Side-chain substitutions in a minibinder against an Acetobacter short-chain dehydrogenase/reductase

A surface that places positive charges beside exposed hydrocarbon requires a binder to accommodate both within a short distance. This site on the Acetobacter short-chain dehydrogenase/reductase (SDR) posed that problem, with lysine and arginine side chains bordering a largely helical patch of aromatic and aliphatic residues. All structures and binding outcomes described here were computed, and none was measured experimentally.

Target sequence: MKNFPGDALFCLDGKGKNVSSEASGRDILRSVLITGATGGIGAELASYYATPGRTLILWGRNAQRLTQLATECCAKGAVVHTRQVDLCDGAAALAAFEEDDATHKPDCVVLGAGLSDIQSLEDRTEDPQKVLQLGLVNYATPVTLATAAAKSMAERNGGHIALIGSVAGFYEMPFSAAYSSSKSGLAFFAKAAGLAWQQYGVKLTLIVPGFVDTPMSQRLEGPRPFLVPAKKAARVIVRAIARGQREYIFPWPFRVLRVVERLLPQKLREYILLRLAVGQKER

Starting binder, 86 residues: GDDEDEEDAEDAEQEALFLRFLFLIARMSRQGKHGAEAIAYVIQGLIYAAKILIGFATGLLSKEERKANREAFRDFLDKFEDYVNQ

Structure prediction before any mutation:
């Protein structure tokens, strides 16, 4: 039996009305659900959103890190609830979301959980078990939860949904095919669903980070160009969500790179990509 | 805070300068301008862009140096646009 409070009532705000820094009632997010909350970006998002008058629903796998994060957010005046969820189990995740949605009615859902992997030099293929896991955690479960959130928000006059993608989703990464394809699929879903849901006031934002200084990116072997501190990443993500941006790529050199790619003739683009792939480890 | 707003504004200005450069190249190319003068403008623009990217990536430049680089790139882009508009 879990006795970690699903209702973190230790952090009652006591007021309810004077909580916005910009003082517009229509622009104030009151209830924010974050998956992957114990991850580097997720924890900073939770910290950034933690303010009096706001409810946070924090999902993660690590109970001890969730408790620590919840305590920190409560100290900032937020009402905090936690849930330990394994996102490989999409049916359980959906059921958990329906419970938290019915109870807390989030007006913002940030789907920030993700896994990365790269094929070992000793192997001829990626690990099939890892390929499956990446598809479930990075794509199938997030788009399931986004759809459930959108359905509920459409009945409540709208809301915000954010999907955490990656610049890796723009490129055919030979030794990270499962990772890059899962992020590419997420990006494609966001474009289609964002268009379809807009009429109901549901604002779907695809966040496309480059390299952010987190434990996940610290495990990468190789350069991490334009590395962004996790605190700055959280700040710019929150702003993109608040603006309802369809897609937000950061830091800015990656946005410029996307324009360069669109301006290149297809044959030249393919030539450059092949040259970059050969420049990596030989197979 | 005000420092974060200044950082975000600097990022936005740098992005705008780069996008302006790329679209001027695209306009010039659609006009069929491919000679030595056109190439010289592109090379000079790439030098200015590289200075900004190095400053962004390394953090080794002062606020004043980064501002000077942005102003120099903007002044160059005004001249490049005049060339493209001929």
């Amino acid at each position: 039996m879990k006795n970690f409070p699903g209702d973190a009532l230790f952090c009652l705000d006591g007021k309810g009305k004077n909580v916005s820094s910009e003082a517009s009632g229509r622009d104030i997010l009151r209830s924010v659900l974050i998956t992957g909350a114990t991850g580097g970006i997720g924890a900073e998002l939770a910290s950034y959103y933690a303010t009096p008058g706001r409810t946070l629903i924090l999902w993660g796998r690590n109970a001890q890190r969730l408790t620590q994060l919840a305590t920190e957010c409560c100290a900032k005046g937020a009402v905090v609830h936690t849930r330990q969820v394994d996102l490989c189990d999409g049916a359980a995740a959906l059921a958990a979301f329906e419970e938290d949605d019915a109870t807390h009615k989030p007006d913002c859902v940030v789907l920030g959980a993700g896994l990365s992997d790269i094929q070992s030099l000793e192997d001829r293929t990626e690990d099939p078990q890892k390929v499956l896991q990446l598809g479930l955690v990075n794509y199938a479960t997030p788009v399931t939860l986004a759809t459930a959130a959108a359905k509920s928000m459409a009945e409540r006059n709208g809301g915000h949904i954010a999907l955490i993608g990656s610049v890796a989703g723009f490129y055919e990464m030979p030794f990270s095919a499962a990772y890059s394809s899962s992020k590419s699929g997420l990006a494609f879903f966001a474009k289609a669903a964002g268009l379809a849901w807009q009429q109901y006031g549901v604002k779907l934002t695809l966040i496309v980070p480059g390299f952010v200084d987190t434990p996940m990116s610290q495990r990468l072997e190789g350069p991490r160009p334009f590395l962004v501190p996790a605190k700055k990443a959280a700040r710019v993500i929150v702003r993109a969500i608040a603006r309802g941006q369809r897609e937000y790529i950061f830091p800015w050199p990656f946005r410029v790179l996307r324009v360069v790619e669109r301006l290149l003739p297809q044959k030249l683009r393919e030539y450059i990509l092949l040259r970059l792939a050969v420049g990596q480890k030989e197979r | 805070g005000d420092d974060e707003d200044e950082e975000d504004a600097e990022d936005a200005e740098q992005e705008a300068l780069f996008l302006r450069f790329l679209f001027l190249i695209a306009r010039m190319s659609r006009q069929g301008k491919h000679g030595a003068e056109a190439i010289a403008y592109v090379i000079q623009g790439l030098i200015y862009a590289a200075k900004i990217l190095i400053g962004f990536a390394t953090g080794l430049l002062s606020k004043e140096e980064r501002k000077a680089n942005r102003e120099a790139f903007r002044d160059f882009l005004d001249k490049f646009e005049d060339y493209v508009n001929q």

In the starting model, the binder's first helix presented acidic residues to target Lys232, Arg235, Arg239 and Arg255, and nonpolar residues to target Trp252, Val256, Val259 and Val260. The second helix covered target Phe226, Pro251, Trp252 and Pro253. Each round altered the best design so far and was compared with it.

Round 1 put lysine in place of Ile43, in the binder's second helix, and predicted affinity was much higher. The isoleucine had made no consistent contact with the target, and the lysine only grazed target Arg283, while binder Leu19 lost its contact with target Val256. These contacts did not explain so large a gain. Lys43 was carried forward.

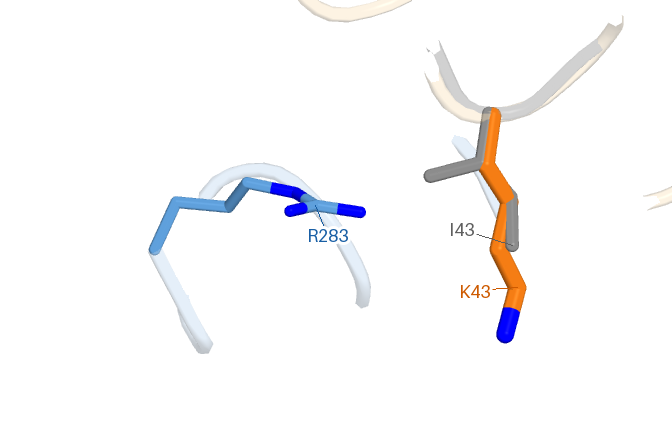
Lysine in place of binder Ile43 near target Arg283, with the old side chain in gray, the new one in orange and the target residue in blue. In every panel, a dashed line is a polar contact in that particular model; some don't hold up in repeat predictions, and the text doesn't count them.

In round 2, methionine in place of Ile52, also in the second helix, was predicted to be harmful. Both side chains rested against target Trp252, and binder Leu19 regained target Val256. The compact, branched isoleucine may have fitted beside the indole ring better than the longer, more flexible methionine. Ile52 was retained.

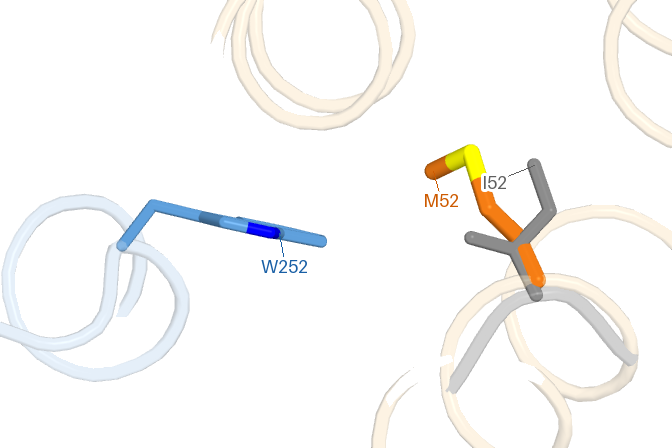
Methionine in place of binder Ile52, shown with target Trp252.

Aspartate in place of Ile47, in the second helix, was predicted to be neutral in round 3. The isoleucine had had no regular partner on the target, whereas the aspartate formed a salt bridge with target Arg275. The cost of removing water from the two charges may have offset their attraction. The substitution was not kept.

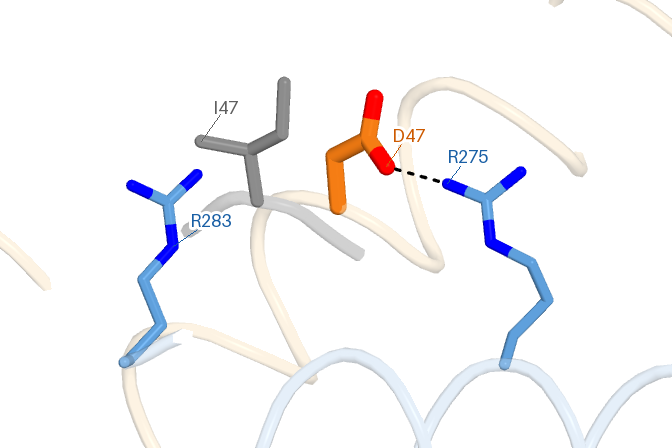
Aspartate in place of binder Ile47, with target Arg275 and Arg283.

Round 4 combined arginine in place of Glu4 with glycine in place of Asp5, early in the first helix, and predicted affinity was lower. Glu4 had formed a salt bridge with target Arg235; the new arginine still lay against that residue but brought a like charge to it. Glycine gave up the bridge from Asp5 to target Arg239, and binder Glu7 lost its bridge to Arg235. Poorer charge pairing was a likely cause, although the effects of the two substitutions could not be separated. Both were discarded.

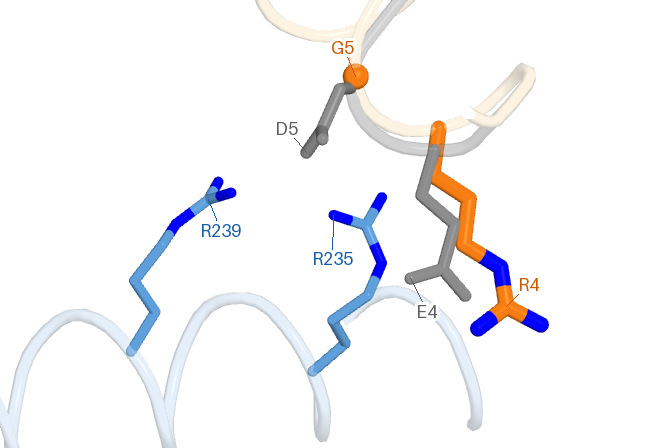
Arginine in place of binder Glu4 and glycine in place of Asp5, with target Arg235 and Arg239.

With tyrosine in place of Ile52 in round 5, predicted affinity was much lower. The isoleucine had leaned on target Trp252, but the variant could not be placed reliably on the target, so its contacts were unknown. Taken with the methionine result, this suggested a space poorly suited to longer or bulkier side chains. Isoleucine again stayed.

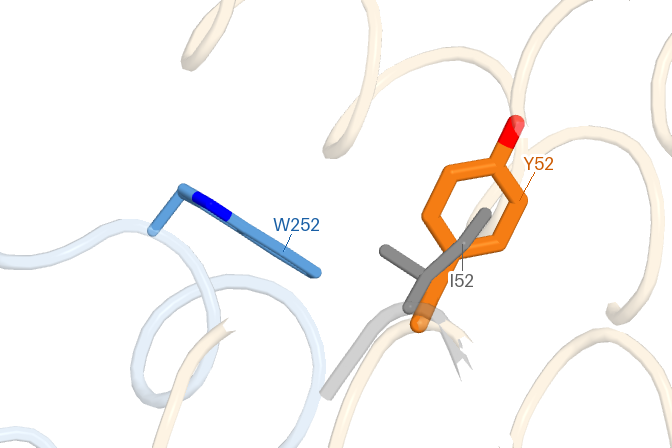
Tyrosine in place of binder Ile52, shown with target Trp252.

Round 6 introduced valine in place of Asp11, in the first helix, which was predicted to be strongly deleterious. The aspartate had paired with target Lys232 and touched target Trp252. The modelled position of the variant was too uncertain to interpret, but valine cannot form a salt bridge, and the missing charge plausibly contributed. It was rejected.

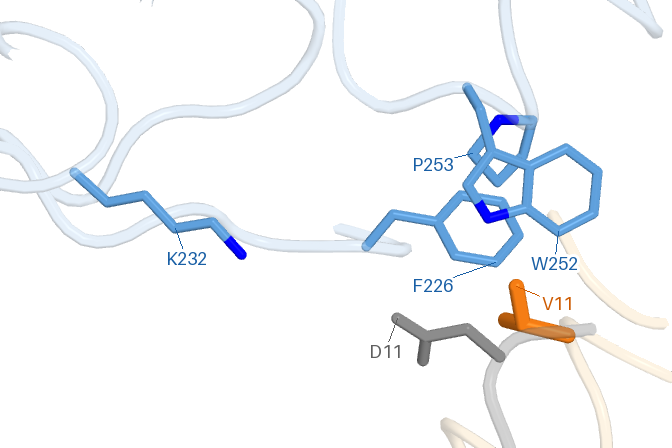
Valine in place of binder Asp11, with target Phe226, Lys232, Trp252 and Pro253.

In round 7, aspartate in place of Glu15, one turn further along, was predicted to be very harmful. The glutamate had lain against target Trp252 and Arg255 and formed a salt bridge with the latter. No dependable arrangement emerged for the variant. Because aspartate keeps the charge but is one methylene shorter, reach may have mattered, as may its weaker tendency to form a helix. Glu15 remained.

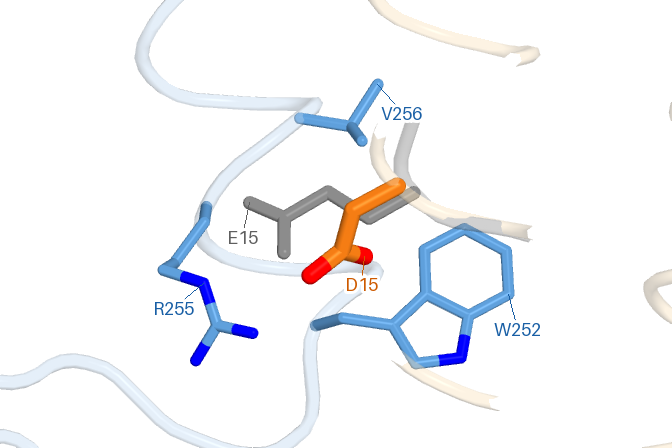
Aspartate in place of binder Glu15, with target Trp252, Arg255 and Val256.

Round 8 paired methionine in place of Phe18 with threonine in place of Leu22, both in the first helix, and the combination was predicted to be beneficial. Methionine preserved the phenylalanine's contacts with target Trp252 and Val256. Leu22 had by then been touching target Val259 and Val260, of which threonine kept only Val260. Binder Leu19 and Phe23 gained contact with target Val256 and Val259, respectively, while Glu15 lost its close packing with target Arg255. Less bulky side chains may have let their neighbors settle against the target helix, but neither substitution was tested alone. Both were carried forward.

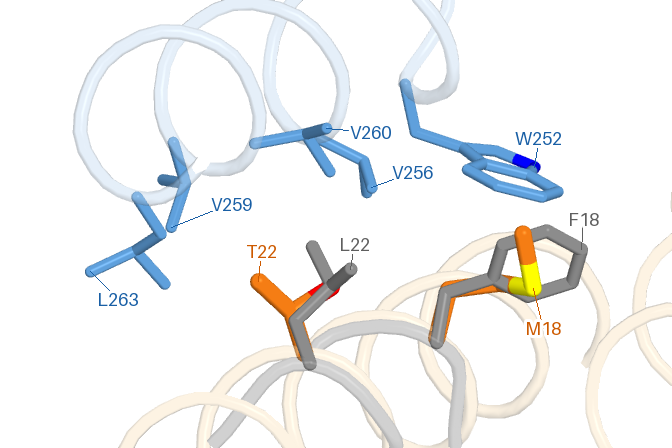
Methionine in place of binder Phe18 and threonine in place of Leu22, with target Trp252, Val256, Val259, Val260 and Leu263.

Predicted affinity was lower in round 9, with glutamine in place of Phe56 near the end of the second helix.

Hmm

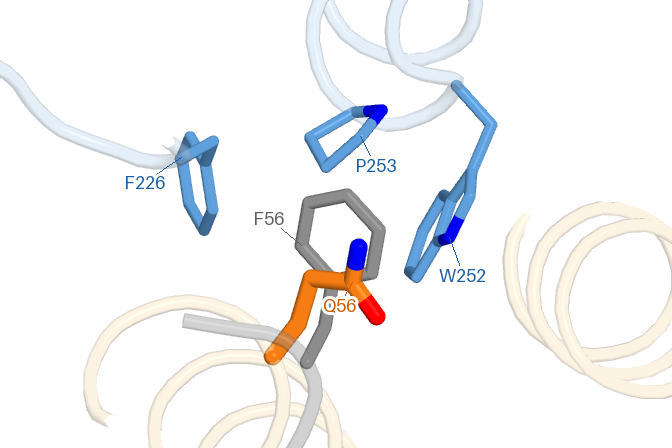
Glutamine in place of binder Phe56, with target Phe226, Trp252 and Pro253.

Round 10 put glutamine in place of Ile47 and was predicted to be helpful. Where isoleucine had made no lasting contact, glutamine brushed target Arg283, and binder Glu15 again lay closely against target Arg255. An uncharged polar group that favors helices may have suited this position better than either isoleucine or aspartate, although so light a contact explained little. Gln47 joined the best design so far.

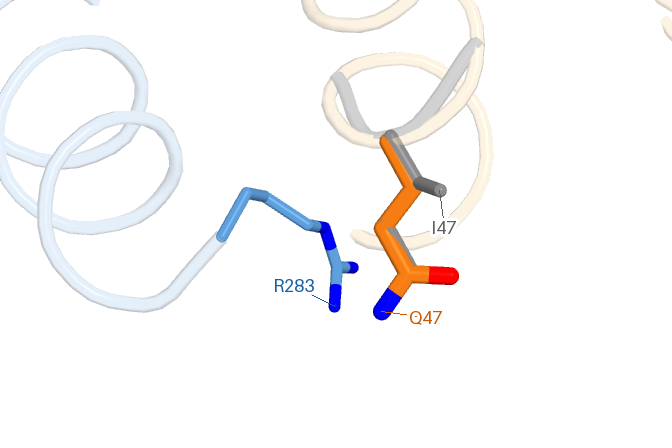
Glutamine in place of binder Ile47, shown with target Arg283.

Glutamate in place of Asp11 gave higher predicted affinity in round 11. Both residues formed a salt bridge with target Lys232 and touched target Trp252, so the partners were unchanged. The extra methylene may have eased the geometry of the bridge or stabilized the helix. Together with the valine result, this pointed to a preference for an acid here, especially the longer one. Glu11 was kept.

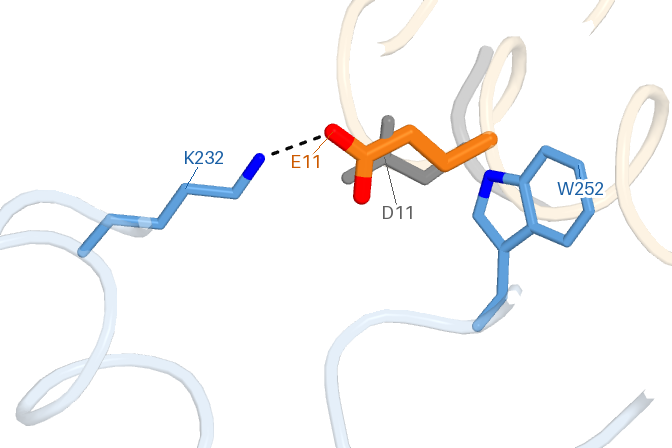
Glutamate in place of binder Asp11, with target Lys232 and Trp252.

In round 12, glycine in place of Ala57, at the end of the second helix, was predicted to be harmless. The alanine had rested on target Phe226, which glycine scarcely reached, and binder Thr22 picked up a contact with target Val259. The methyl group apparently contributed little, or its loss was offset. With no predicted gain, Ala57 stayed.

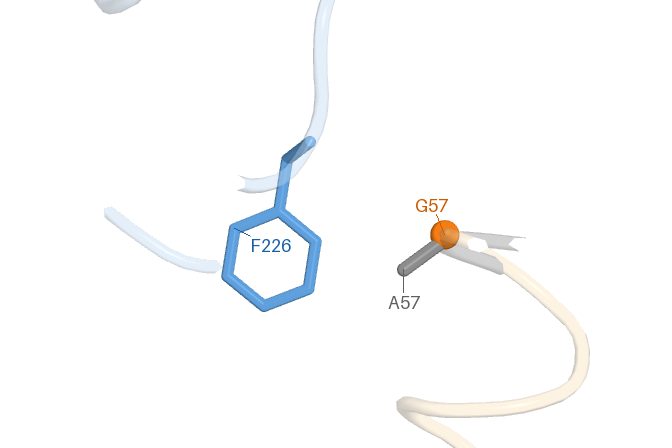
Glycine in place of binder Ala57, shown with target Phe226.

Round 13 tested leucine in place of Ile25, in the first helix, and predicted affinity was essentially unchanged. The isoleucine had nestled among target Leu264, Leu268 and Ile272, whereas leucine met only Leu264; binder Thr22 again gained target Val259. This nonpolar patch seemed to tolerate either isomer. The substitution was not adopted.

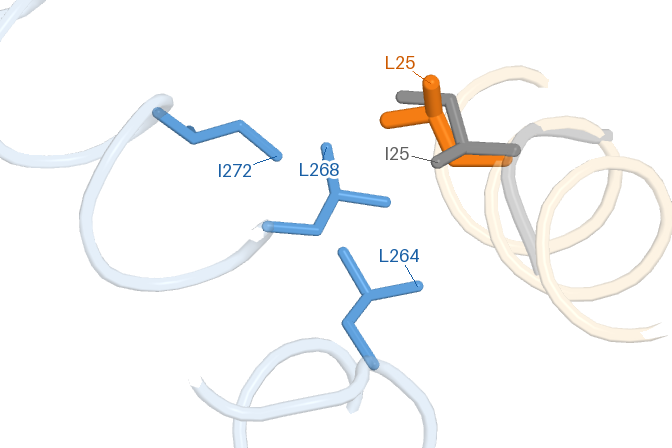
Leucine in place of binder Ile25, with target Leu264, Leu268 and Ile272.

Valine in place of Gln14, in the first helix, and glutamate in place of Thr58, in a binder loop, were together predicted to be strongly deleterious in round 14. Valine still touched target Trp252 but lacked the glutamine's hydrogen bond to it. Neither residue at position 58 engaged the target consistently. Elsewhere, binder Glu7 lost its salt bridge to target Arg235, and binder Ile52 and Leu53 parted from target Trp252 and Pro253, respectively. The hydrogen bond may have helped to seat both helices, but an effect of Glu58 could not be excluded. Neither substitution was kept.

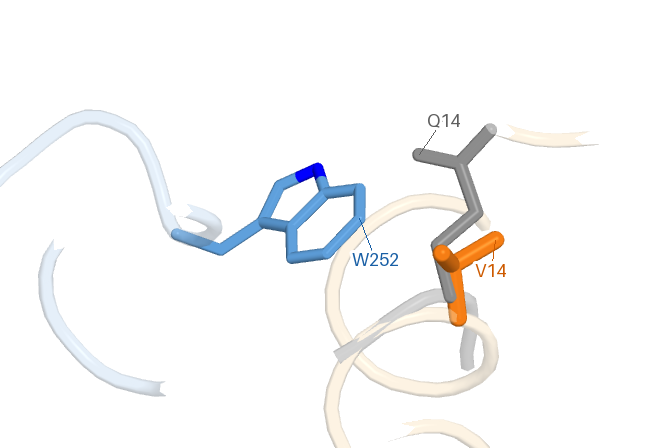
Valine in place of binder Gln14, shown with target Trp252.

Round 15 put glutamine in place of Ile54 and tryptophan in place of Phe56, both in the second helix, and predicted affinity was far lower. Glutamine gave up the isoleucine's contact with target Arg283. Tryptophan kept target Pro251 and Trp252 but exchanged Phe226 and Pro253 for Val228, Lys232 and Phe250, with a backbone hydrogen bond to Lys232. The whole binder shifted: Glu4 moved from target Arg235 to Arg239, Glu7 lost its bridge to Lys232 and gained one to Arg239, and Asp8 paired with target Arg243. The larger ring may have forced a poorer alignment despite its new contacts, though its role was not isolated. Both substitutions were dropped.

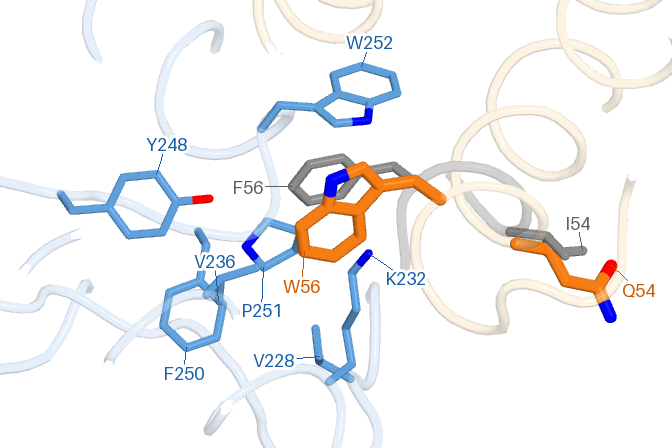
Glutamine in place of binder Ile54 and tryptophan in place of Phe56, with target residues including Val228, Lys232, Phe250, Pro251 and Trp252.

In round 16, tyrosine in place of Leu60, in the loop after the second helix, was predicted to be neutral. Neither side chain made sustained contact with the target, consistent with a position outside the interface. Leu60 was retained.

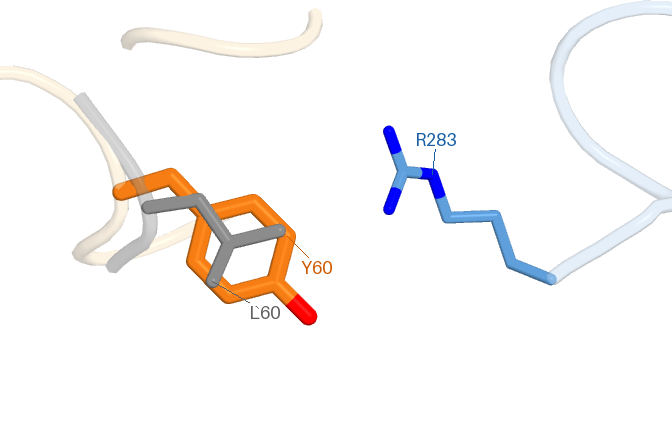
Tyrosine in place of binder Leu60, shown with target Arg283.

The best design overall was that of round 11, which carried Glu11, Met18, Thr22, Lys43 and Gln47. Its predicted affinity was far higher than that of the starting binder, and its interface was modelled with confidence.

Final binder sequence: GDDEDEEDAEEAEQEALMLRFTFLIARMSRQGKHGAEAIAYVKQGLQYAAKILIGFATGLLSKEERKANREAFRDFLDKFEDYVNQ

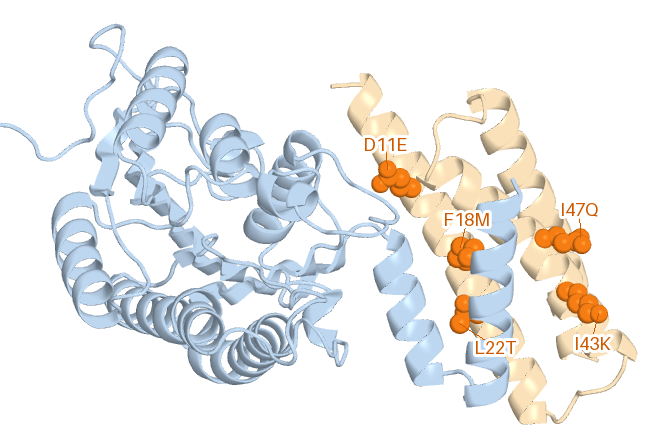
The whole final complex, with the target in pale blue, the binder in pale orange and the side chains that differ from the start as orange spheres.

Overall, the predictions favored an acidic first helix, with binder Glu4, Glu7, Asp8, Glu11 and Glu15 facing target Lys232, Arg235, Arg239 and Arg255, and with glutamate preferred to aspartate at positions 11 and 15. Around target Trp252, they favored a hydrogen-bonding glutamine at binder position 14, a compact isoleucine at 52 and a phenylalanine at 56, which joined Leu53 in covering target Phe226 and Pro253. Binder Met18 and Thr22 were favored as a pair along the target's valines, beside Leu19 and Phe23, while Ile25 and Leu46 covered the region around target Ile272. Lysine at binder position 43 and glutamine at 47 were preferred to isoleucine despite minimal contact, the lysine by a large margin. The predictions argued against removing the charge at 11, shortening the acid at 15, lengthening the side chain at 52 and placing a polar amide at 56, where it covered less of the target's nonpolar surface. On the less certain evidence of paired substitutions, they also disfavored replacing the acids at 4 and 5, giving up the hydrogen bond at 14 and enlarging the ring at 56.